The target is the plasmid pRiA4b ORF-3-like protein from Owenweeksia hongkongensis, or possibly one domain of it: MTEVFTIRAILDADEDVIRDIAIHGNANLYDLHKILVQAFDLEPGEMSSFFKSNDDWEQGEEISMMAFDAESGKNQLEAHSIEESFVKEEEKMLFVYDYMNLWTFYLEATAIKIIDETSFESQVLGKIGERPNTPPEKEMKADTGDDDLFSEWDHDNEDSDDYQGDDWY

The starting design was a 70-residue minibinder: PQREITYREFLRRFLQALRGRSREERKRIAKRFIERARGNPLFTAVMRAFYEYLNSDDGDEFLERLLARQ

Predicted complex (target, then binder):
Amino acid sequence: MTEVFTIRAILDADEDVIRDIAIHGNANLYDLHKILVQAFDLEPGEMSSFFKSNDDWEQGEEISMMAFDAESGKNQLEAHSIEESFVKEEEKMLFVYDYMNLWTFYLEATAIKIIDETSFESQVLGKIGERPNTPPEKEMKADTGDDDLFSEWDHDNEDSDDYQGDDWY
Amino acid sequence: PQREITYREFLRRFLQALRGRSREERKRIAKRFIERARGNPLFTAVMRAFYEYLNSDDGDEFLERLLARQ
């Protein structure tokens, strides 16, 4: 017997875009990455990260595809199973796909069931809404004016020997 | 004082700052951008990932792919 998790994925967008996904507990986060890409019609082949989260959807510990494990030859997503990541019902994670577009998803384990393992395949159980063409804008604060970040580099600022963090503090 | 900037504009400025630079210059630029993003955990994670990839043997190809998507 094996555990099957129902994971509800909600796209961070102005409209409701939701997918419910059934996946084996012994699958890994890269398996979930692939299903999410398919379920939301995302362009395949991009990098992603999962983040541990909480009831306030705060961003916690990162598990990133770019954090390559040279000893195993696997990306970090393959090292984390579904059952280890979604320890209990209502366990939450964030999923960020395509660092150029920063598609962001709220993930929650809504159910955990025990089934016969013989015929089950991971699948999309339900869909609400369609993904918009572009993600909503995300904002940050910067300490300097609009052009300060680039003015020195536009002029190839070589007047400082090693323009390190001294001036950044 | 602090100002708001969109992720897309911040990333555009980052990628433009890397154009035509040596690997050593790109490393210094990425470090500076990471510092400017540290008040936002998501942007910090993204910038750290870019920095790590830019230091890899595939760094130039990675940058070319990112720039081609502009």

The binder's first strand paired with the target strand running from K138 to D143. Its helices covered a largely hydrophobic patch, including target F51, M66, Y99, M100 and L102, and met an acidic tail carrying L149, F150 and W153. Nothing was tested at the bench: every structure and effect on binding is a model's prediction. Each round substituted binder residues in the parent, the best design up to that point.

## Round 1: position 3

The first substitution was R to M at position 3, in the binder's strand. R3 made a backbone hydrogen bond with target A142 and rested against T144. The variant was predicted to be about as able to bind as the parent, which stayed. Methionine kept both contacts, suggesting that the positive charge mattered little.

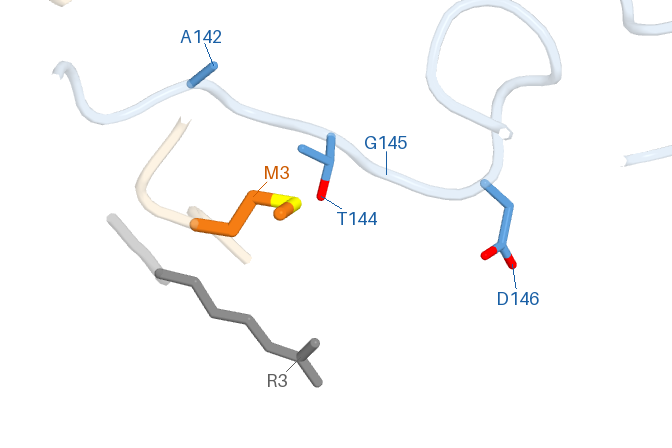
R to M at position 3 near target A142 and T144, with the old side chain gray, the new one orange and target residues blue. Each close-up shows one of several predicted models, with close polar atoms joined by dashes; the text follows the consensus of the predictions, so the two can differ.

## Round 2: position 4

Next came E to T at position 4, where the glutamate sat close to the like charge of target E139. With threonine swapped in, the modelled binder ended up binding much like the parent, and the substitution was not kept. T4 packed against E139, but removing the apparent repulsion brought no clear benefit.

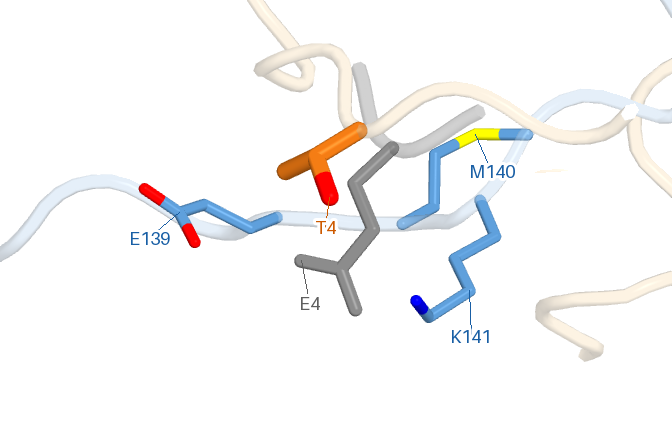
E to T at position 4, beside target E139, M140 and K141.

## Round 3: position 53

Y to M at position 53 replaced a third-helix residue that touched target M47. This binder was expected to bind more avidly, and it became the parent. M53 settled against target M66, which binder F62 stopped touching. A flexible, nonpolar side chain may have fitted this methionine-lined edge better than a rigid ring.

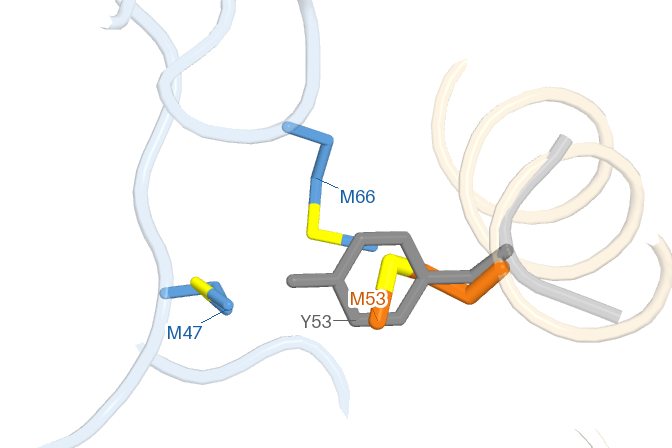
Y to M at position 53, with target M47 and M66.

## Round 4: positions 7, 29, 32 and 39

This round combined Y to F at position 7, I to Y at 29, R to I at 32 and G to I at 39. Y7 hydrogen-bonded to the backbones of target Y99 and K138, and R32 lay against target L149 and D161. I29 had no steady partner, and G39 grazed target M140 and K141.

The variant was predicted to be far less able to bind and was dropped. Y29, I32 and I39 reached target W153, Y163 and K141, respectively, but F7, lacking a hydroxyl, lost the bond to Y99. That may have hurt, though no substitution was tested alone.

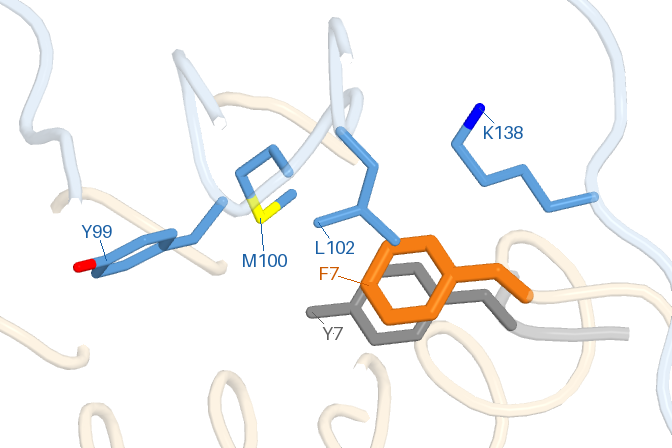
Y to F at position 7, among target Y99, M100, L102 and K138.

## Round 5: position 39

G to A at position 39 added a methyl group to the loop that brushed target M140 and K141. The result was a weaker predicted binder, so the parent stayed. A39 hardly reached K141, while binder N40 moved its hydrogen bond from the target's E139 backbone to that of K141. The methyl may have nudged the loop without adding a useful contact.

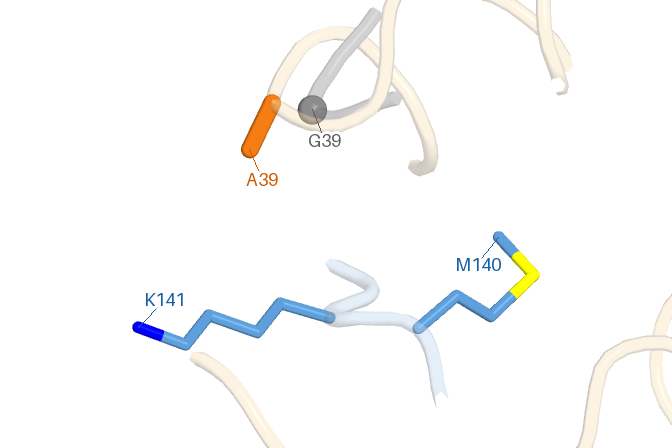
G to A at position 39, near target M140 and K141.

## Round 6: positions 4, 35 and 38

The substitutions were E to A at position 4, E to Q at 35 and R to Y at 38. E4 still sat near target E139, E35 had no steady contact, and R38 skimmed target M140. This binder was expected to bind far less avidly and was discarded. None of the new side chains gripped the target, and binder L42 lost touch with target K138, but these shifts did little to explain so large a drop.

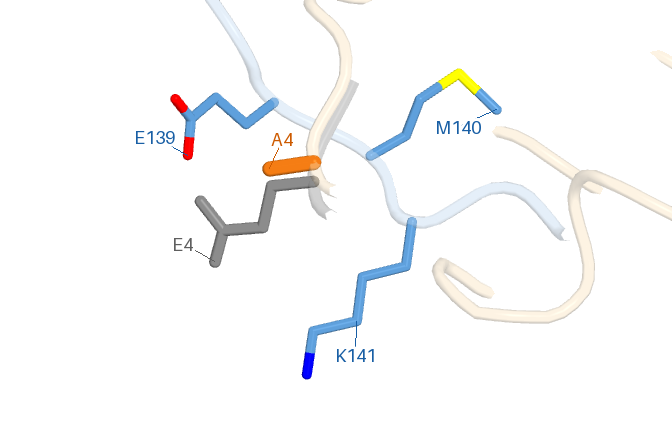
E to A at position 4, with target E139, M140 and K141.

## Round 7: position 35

E to L at position 35 altered a second-helix residue with no lasting target contact. The variant was predicted to be less able to bind and was set aside. Leucine found no partner either, and binder R13 and N40 lost hydrogen bonds to the target backbone. Any cost was probably indirect.

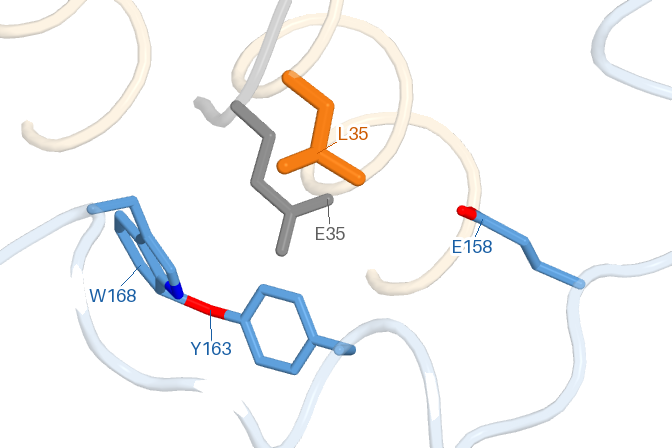
E to L at position 35, with target E158, Y163 and W168.

## Round 8: positions 21, 29 and 32

Here R to F at position 21 joined I to Y at 29 and R to E at 32. Of the old residues, only R32 steadily touched the target, at L149 and D161. The modelled binder ended up far weaker, leaving the parent in place. Y29 reached target L149, while F21 and E32 held on to nothing. A negative charge beside the acidic tail was a plausible culprit, but so was Y29, shared with round 4.

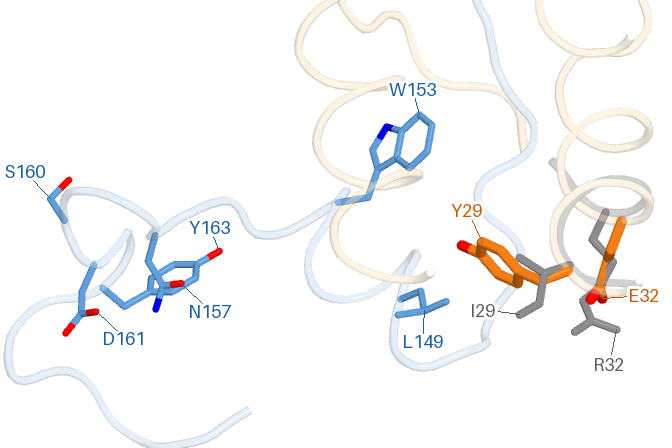
R to E at position 32 and I to Y at 29, with target L149, W153 and D161.

## Round 9: position 46

V to I at position 46 enlarged a third-helix side chain nestled against target Y99 and L102. This binder was expected to bind less avidly and was not kept. Isoleucine touched the same residues, but binder R8 lost its salt bridge to target E137, and binder N40 its bond to the E139 backbone. The space may already have been full with valine.

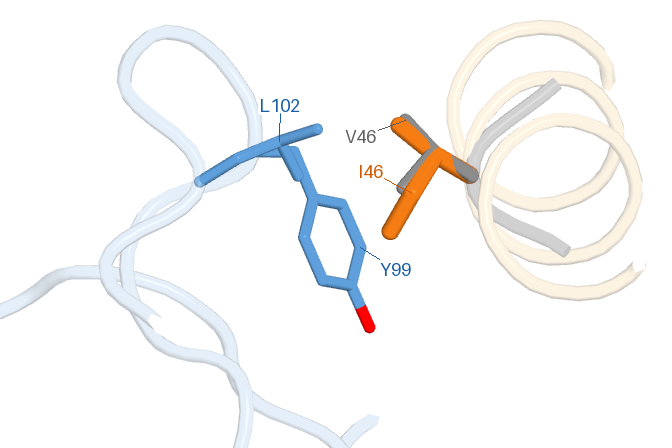
V to I at position 46, against target Y99 and L102.

## Round 10: position 4

E to T at position 4 returned, now alongside M53, again removing the glutamate near target E139. The variant was predicted to be better able to bind and became the parent. This time T4 packed against target K141. Threonine suits strands and avoids the charge repulsion, but given round 2, the benefit seemed to depend on the rest of the design.

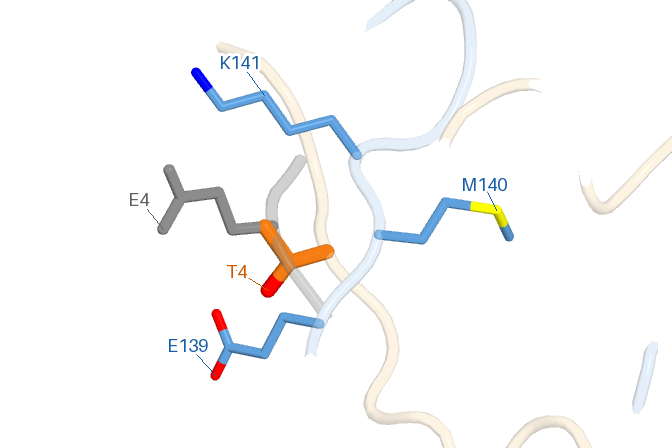
E to T at position 4, next to target E139, M140 and K141.

## Round 11: positions 12, 42 and 50

This round made R to L at position 12, L to P at 42 and F to A at 50. R12 grazed target D154, and F50 leaned on target Y99. L42 packed among target F51, V96, L102 and K138, with its backbone hydrogen-bonded to Q59.

The predicted binder ended up far weaker and was dropped. Its pose shifted, and although L12 reached target M100 and A50 still met Y99, P42 only brushed Q59. Proline lacks both leucine's reach and a backbone NH, making it the likeliest of the three suspects.

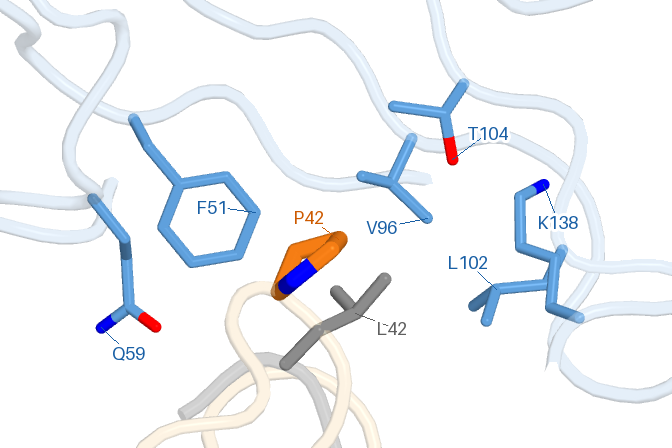
L to P at position 42, with target F51, Q59, V96, L102 and K138.

## Round 12: positions 29, 36 and 42

The substitutions were I to R at position 29, R to F at 36 and L to Y at 42. I29 had no steady contact, R36 rested on target W153, and L42 occupied the hydrophobic patch.

This binder was expected to bind less avidly, so the parent stayed. In a shifted pose, R29 barely met the target, while F36 packed broadly, from target M140 to F150. Y42 lost target F51, V96 and Q59, which may have outweighed that extra packing.

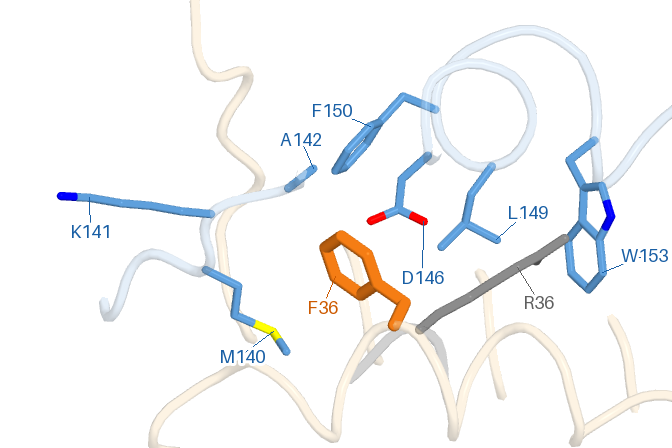
R to F at position 36, among target M140, A142, L149 and F150.

## Round 13: positions 4, 5 and 17

T to I at position 4 came with I to V at 5 and A to Q at 17. T4 touched target K141, I5 paired with the target's M140 backbone and packed against M140 and F150, and A17 had no steady partner.

The variant was predicted to be better able to bind and became the parent. I4 spanned target E139 and K141, V5 kept the pairing and met target W153, and Q17 grazed target E152. Binder P1 also gained a backbone bond with target T144. Longer strand pairing may have helped, though the credit could not be divided.

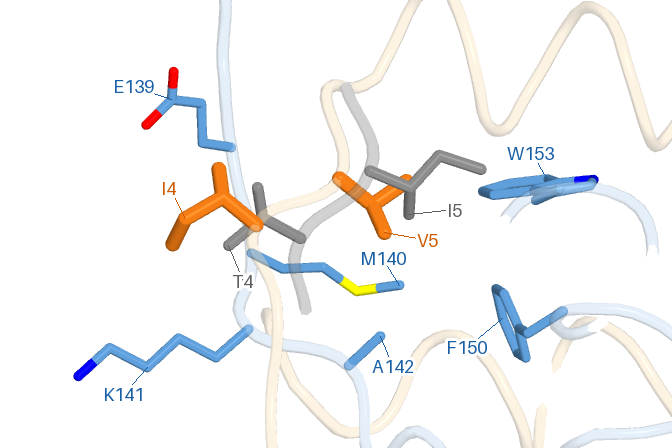
I to V at position 5 and T to I at 4, with target E139, M140, K141 and W153.

## Round 14: position 16

Q to R at position 16 changed a first-helix residue with no steady target contact. The modelled binder ended up far weaker and was discarded. Arginine found no partner, and binder R8 stopped packing against target E137. The contacts did not explain a loss this large.

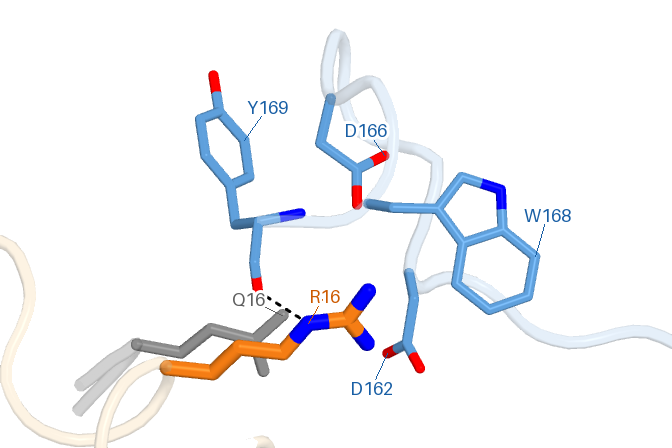
Q to R at position 16, with target D162, D166, W168 and Y169.

## Round 15: positions 36, 39, 43 and 49

This round combined R to A at position 36, G to H at 39, F to M at 43 and A to Q at 49. On the target, R36 touched L149 and formed a salt bridge with D146, G39 skimmed M140 and K141, F43 covered K138 to M140, and A49 touched Y99.

This binder was expected to bind more avidly and became the parent. The pose shifted: A36 made a backbone bond with target D143 and packed against F150, H39 hydrogen-bonded to D143, and M43 rested on M140. Q49 kept target Y99 and added hydrogen bonds to E62 and S64. Together, these contacts apparently outweighed losing the salt bridge and binder Y7's bond to Y99.

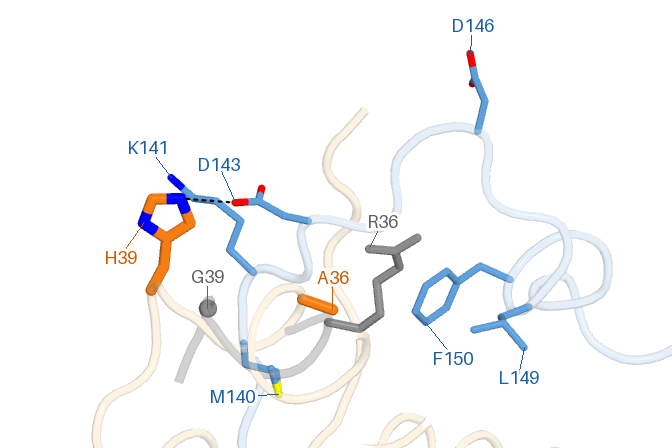
R to A at position 36 and G to H at 39, with target D143, D146 and F150.

## Round 16: positions 1, 2, 10 and 66

The substitutions were P to S at position 1, Q to L at 2, F to L at 10 and L to M at 66. On the target, P1 paired with T144 and G145, Q2 hydrogen-bonded to D143, F10 covered M140 and A142, and L66 touched M100.

The variant was predicted to be far less able to bind and was dropped. S1 kept the pairing and M66 its partner, but L10 lost target A142, and neither L2 nor binder H39 hydrogen-bonded to D143. Taking polar partners from that aspartate may have contributed.

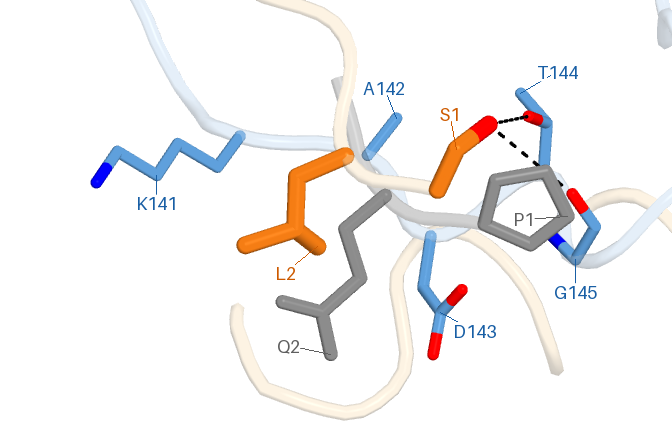
P to S at position 1 and Q to L at 2, near target D143, T144 and G145, with the old binder laid onto the new pose.

## Round 17: position 5

V to I at position 5 restored the original residue where valine paired with target M140 and touched W153. The predicted binder ended up binding much like the parent, so valine stayed. Isoleucine kept both contacts and added packing against M140. Either branched side chain seemed to serve.

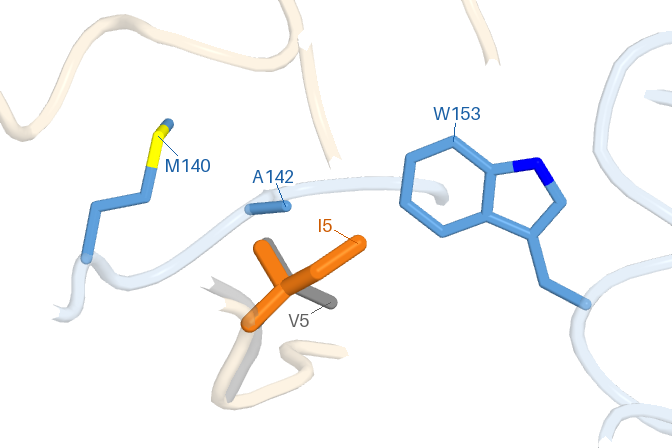
V to I at position 5, with target M140, A142 and W153.

## Round 18: positions 49, 53 and 69

Q to G at position 49 joined M to R at 53 and R to K at 69. On the target, Q49 bonded to E62 and S64, M53 lay against M66, and R69 touched M100 and formed salt bridges with E46 and D98.

This binder was expected to bind far less avidly and was not kept. The pose moved, G49 and R53 only grazed target M66, and K69 retained just the E46 bridge. All three positions gave up contacts, so the cost may have been shared.

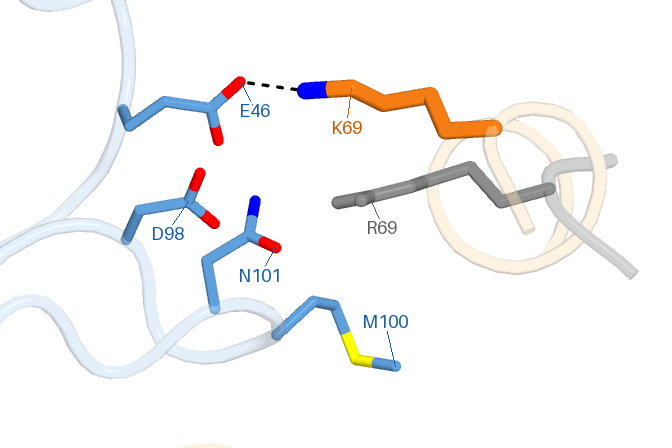
R to K at position 69, with target E46, D98 and M100.

## Round 19: positions 10, 13, 35 and 46

This round made F to M at position 10, R to K at 13, E to T at 35 and V to A at 46. On the target, F10 covered M140 and A142, R13 bonded to the L149 backbone and touched W153, E35 brushed D143, and V46 met Y99 and L102.

The variant was predicted to be far less able to bind and was dropped. It could not be placed reliably on the target, so no new contacts could be read. Trimming several interface side chains at once may have removed too much support.

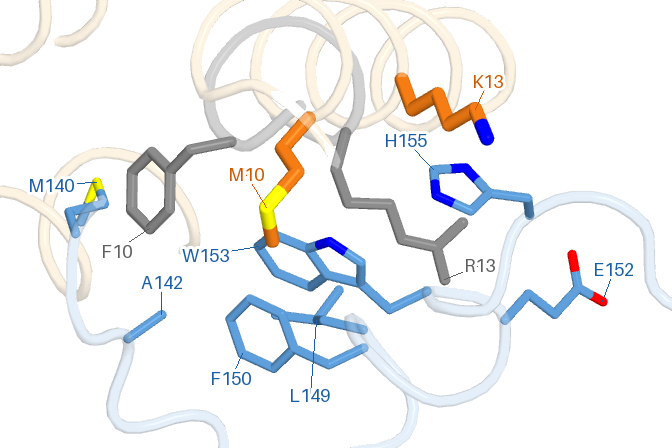
R to K at position 13 and F to M at 10, near target M140, A142, L149 and W153, with the variant laid onto the parent's pose.

## What the predictions favor

The best design came from round 15 and carried the substitutions of rounds 3, 10 and 13, except that I4 had replaced T4. It had a confidently modelled interface and was predicted to bind far better than the start: PQRIVTYREFLRRFLQQLRGRSREERKRIAKRFIEAARHNPLMTAVMRQFYEMLNSDDGDEFLERLLARQ

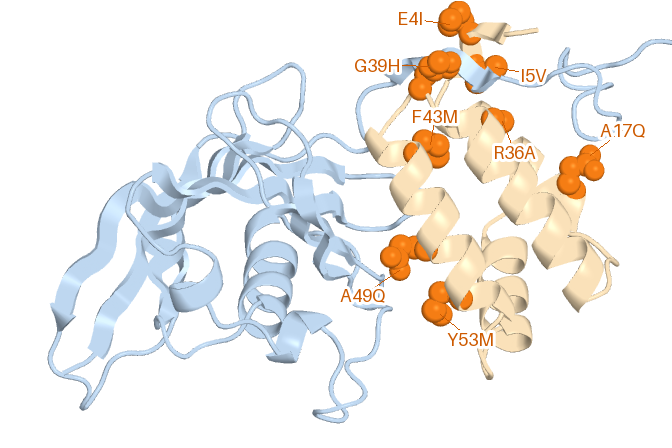
The whole final complex, with the target pale blue, the binder pale orange and side chains that differ from the start as orange spheres.

The predictions favored a binder that paired its backbone with the target from K138 to G145, with an uncharged, branched residue at position 4 and valine or isoleucine at 5. They also favored well-fitted hydrophobic side chains: binder L42 against target F51 and V96, V46 against Y99 and L102, and M53 against M66. Binder Y7, F10 and M43 surrounded target M140, while L11, L15 and L66 covered target M100.

Around that core, the favored design offered polar partners to the target's acids: binder Q2 and H39 for D143, Q49 for E62, R8 for E137, R32 for D147, and R69 for E46 and D98. A small A36 sat against target F150. These roles were inferred from contacts and combined substitutions.

The predictions argued against isoleucine at 46, alanine at 39, leucine at 35 and arginine at 16, the last two despite making no steady target contact. Less directly, they discouraged replacing L42, F10, R32 or R69. Extra packing alone did not reliably improve predicted binding.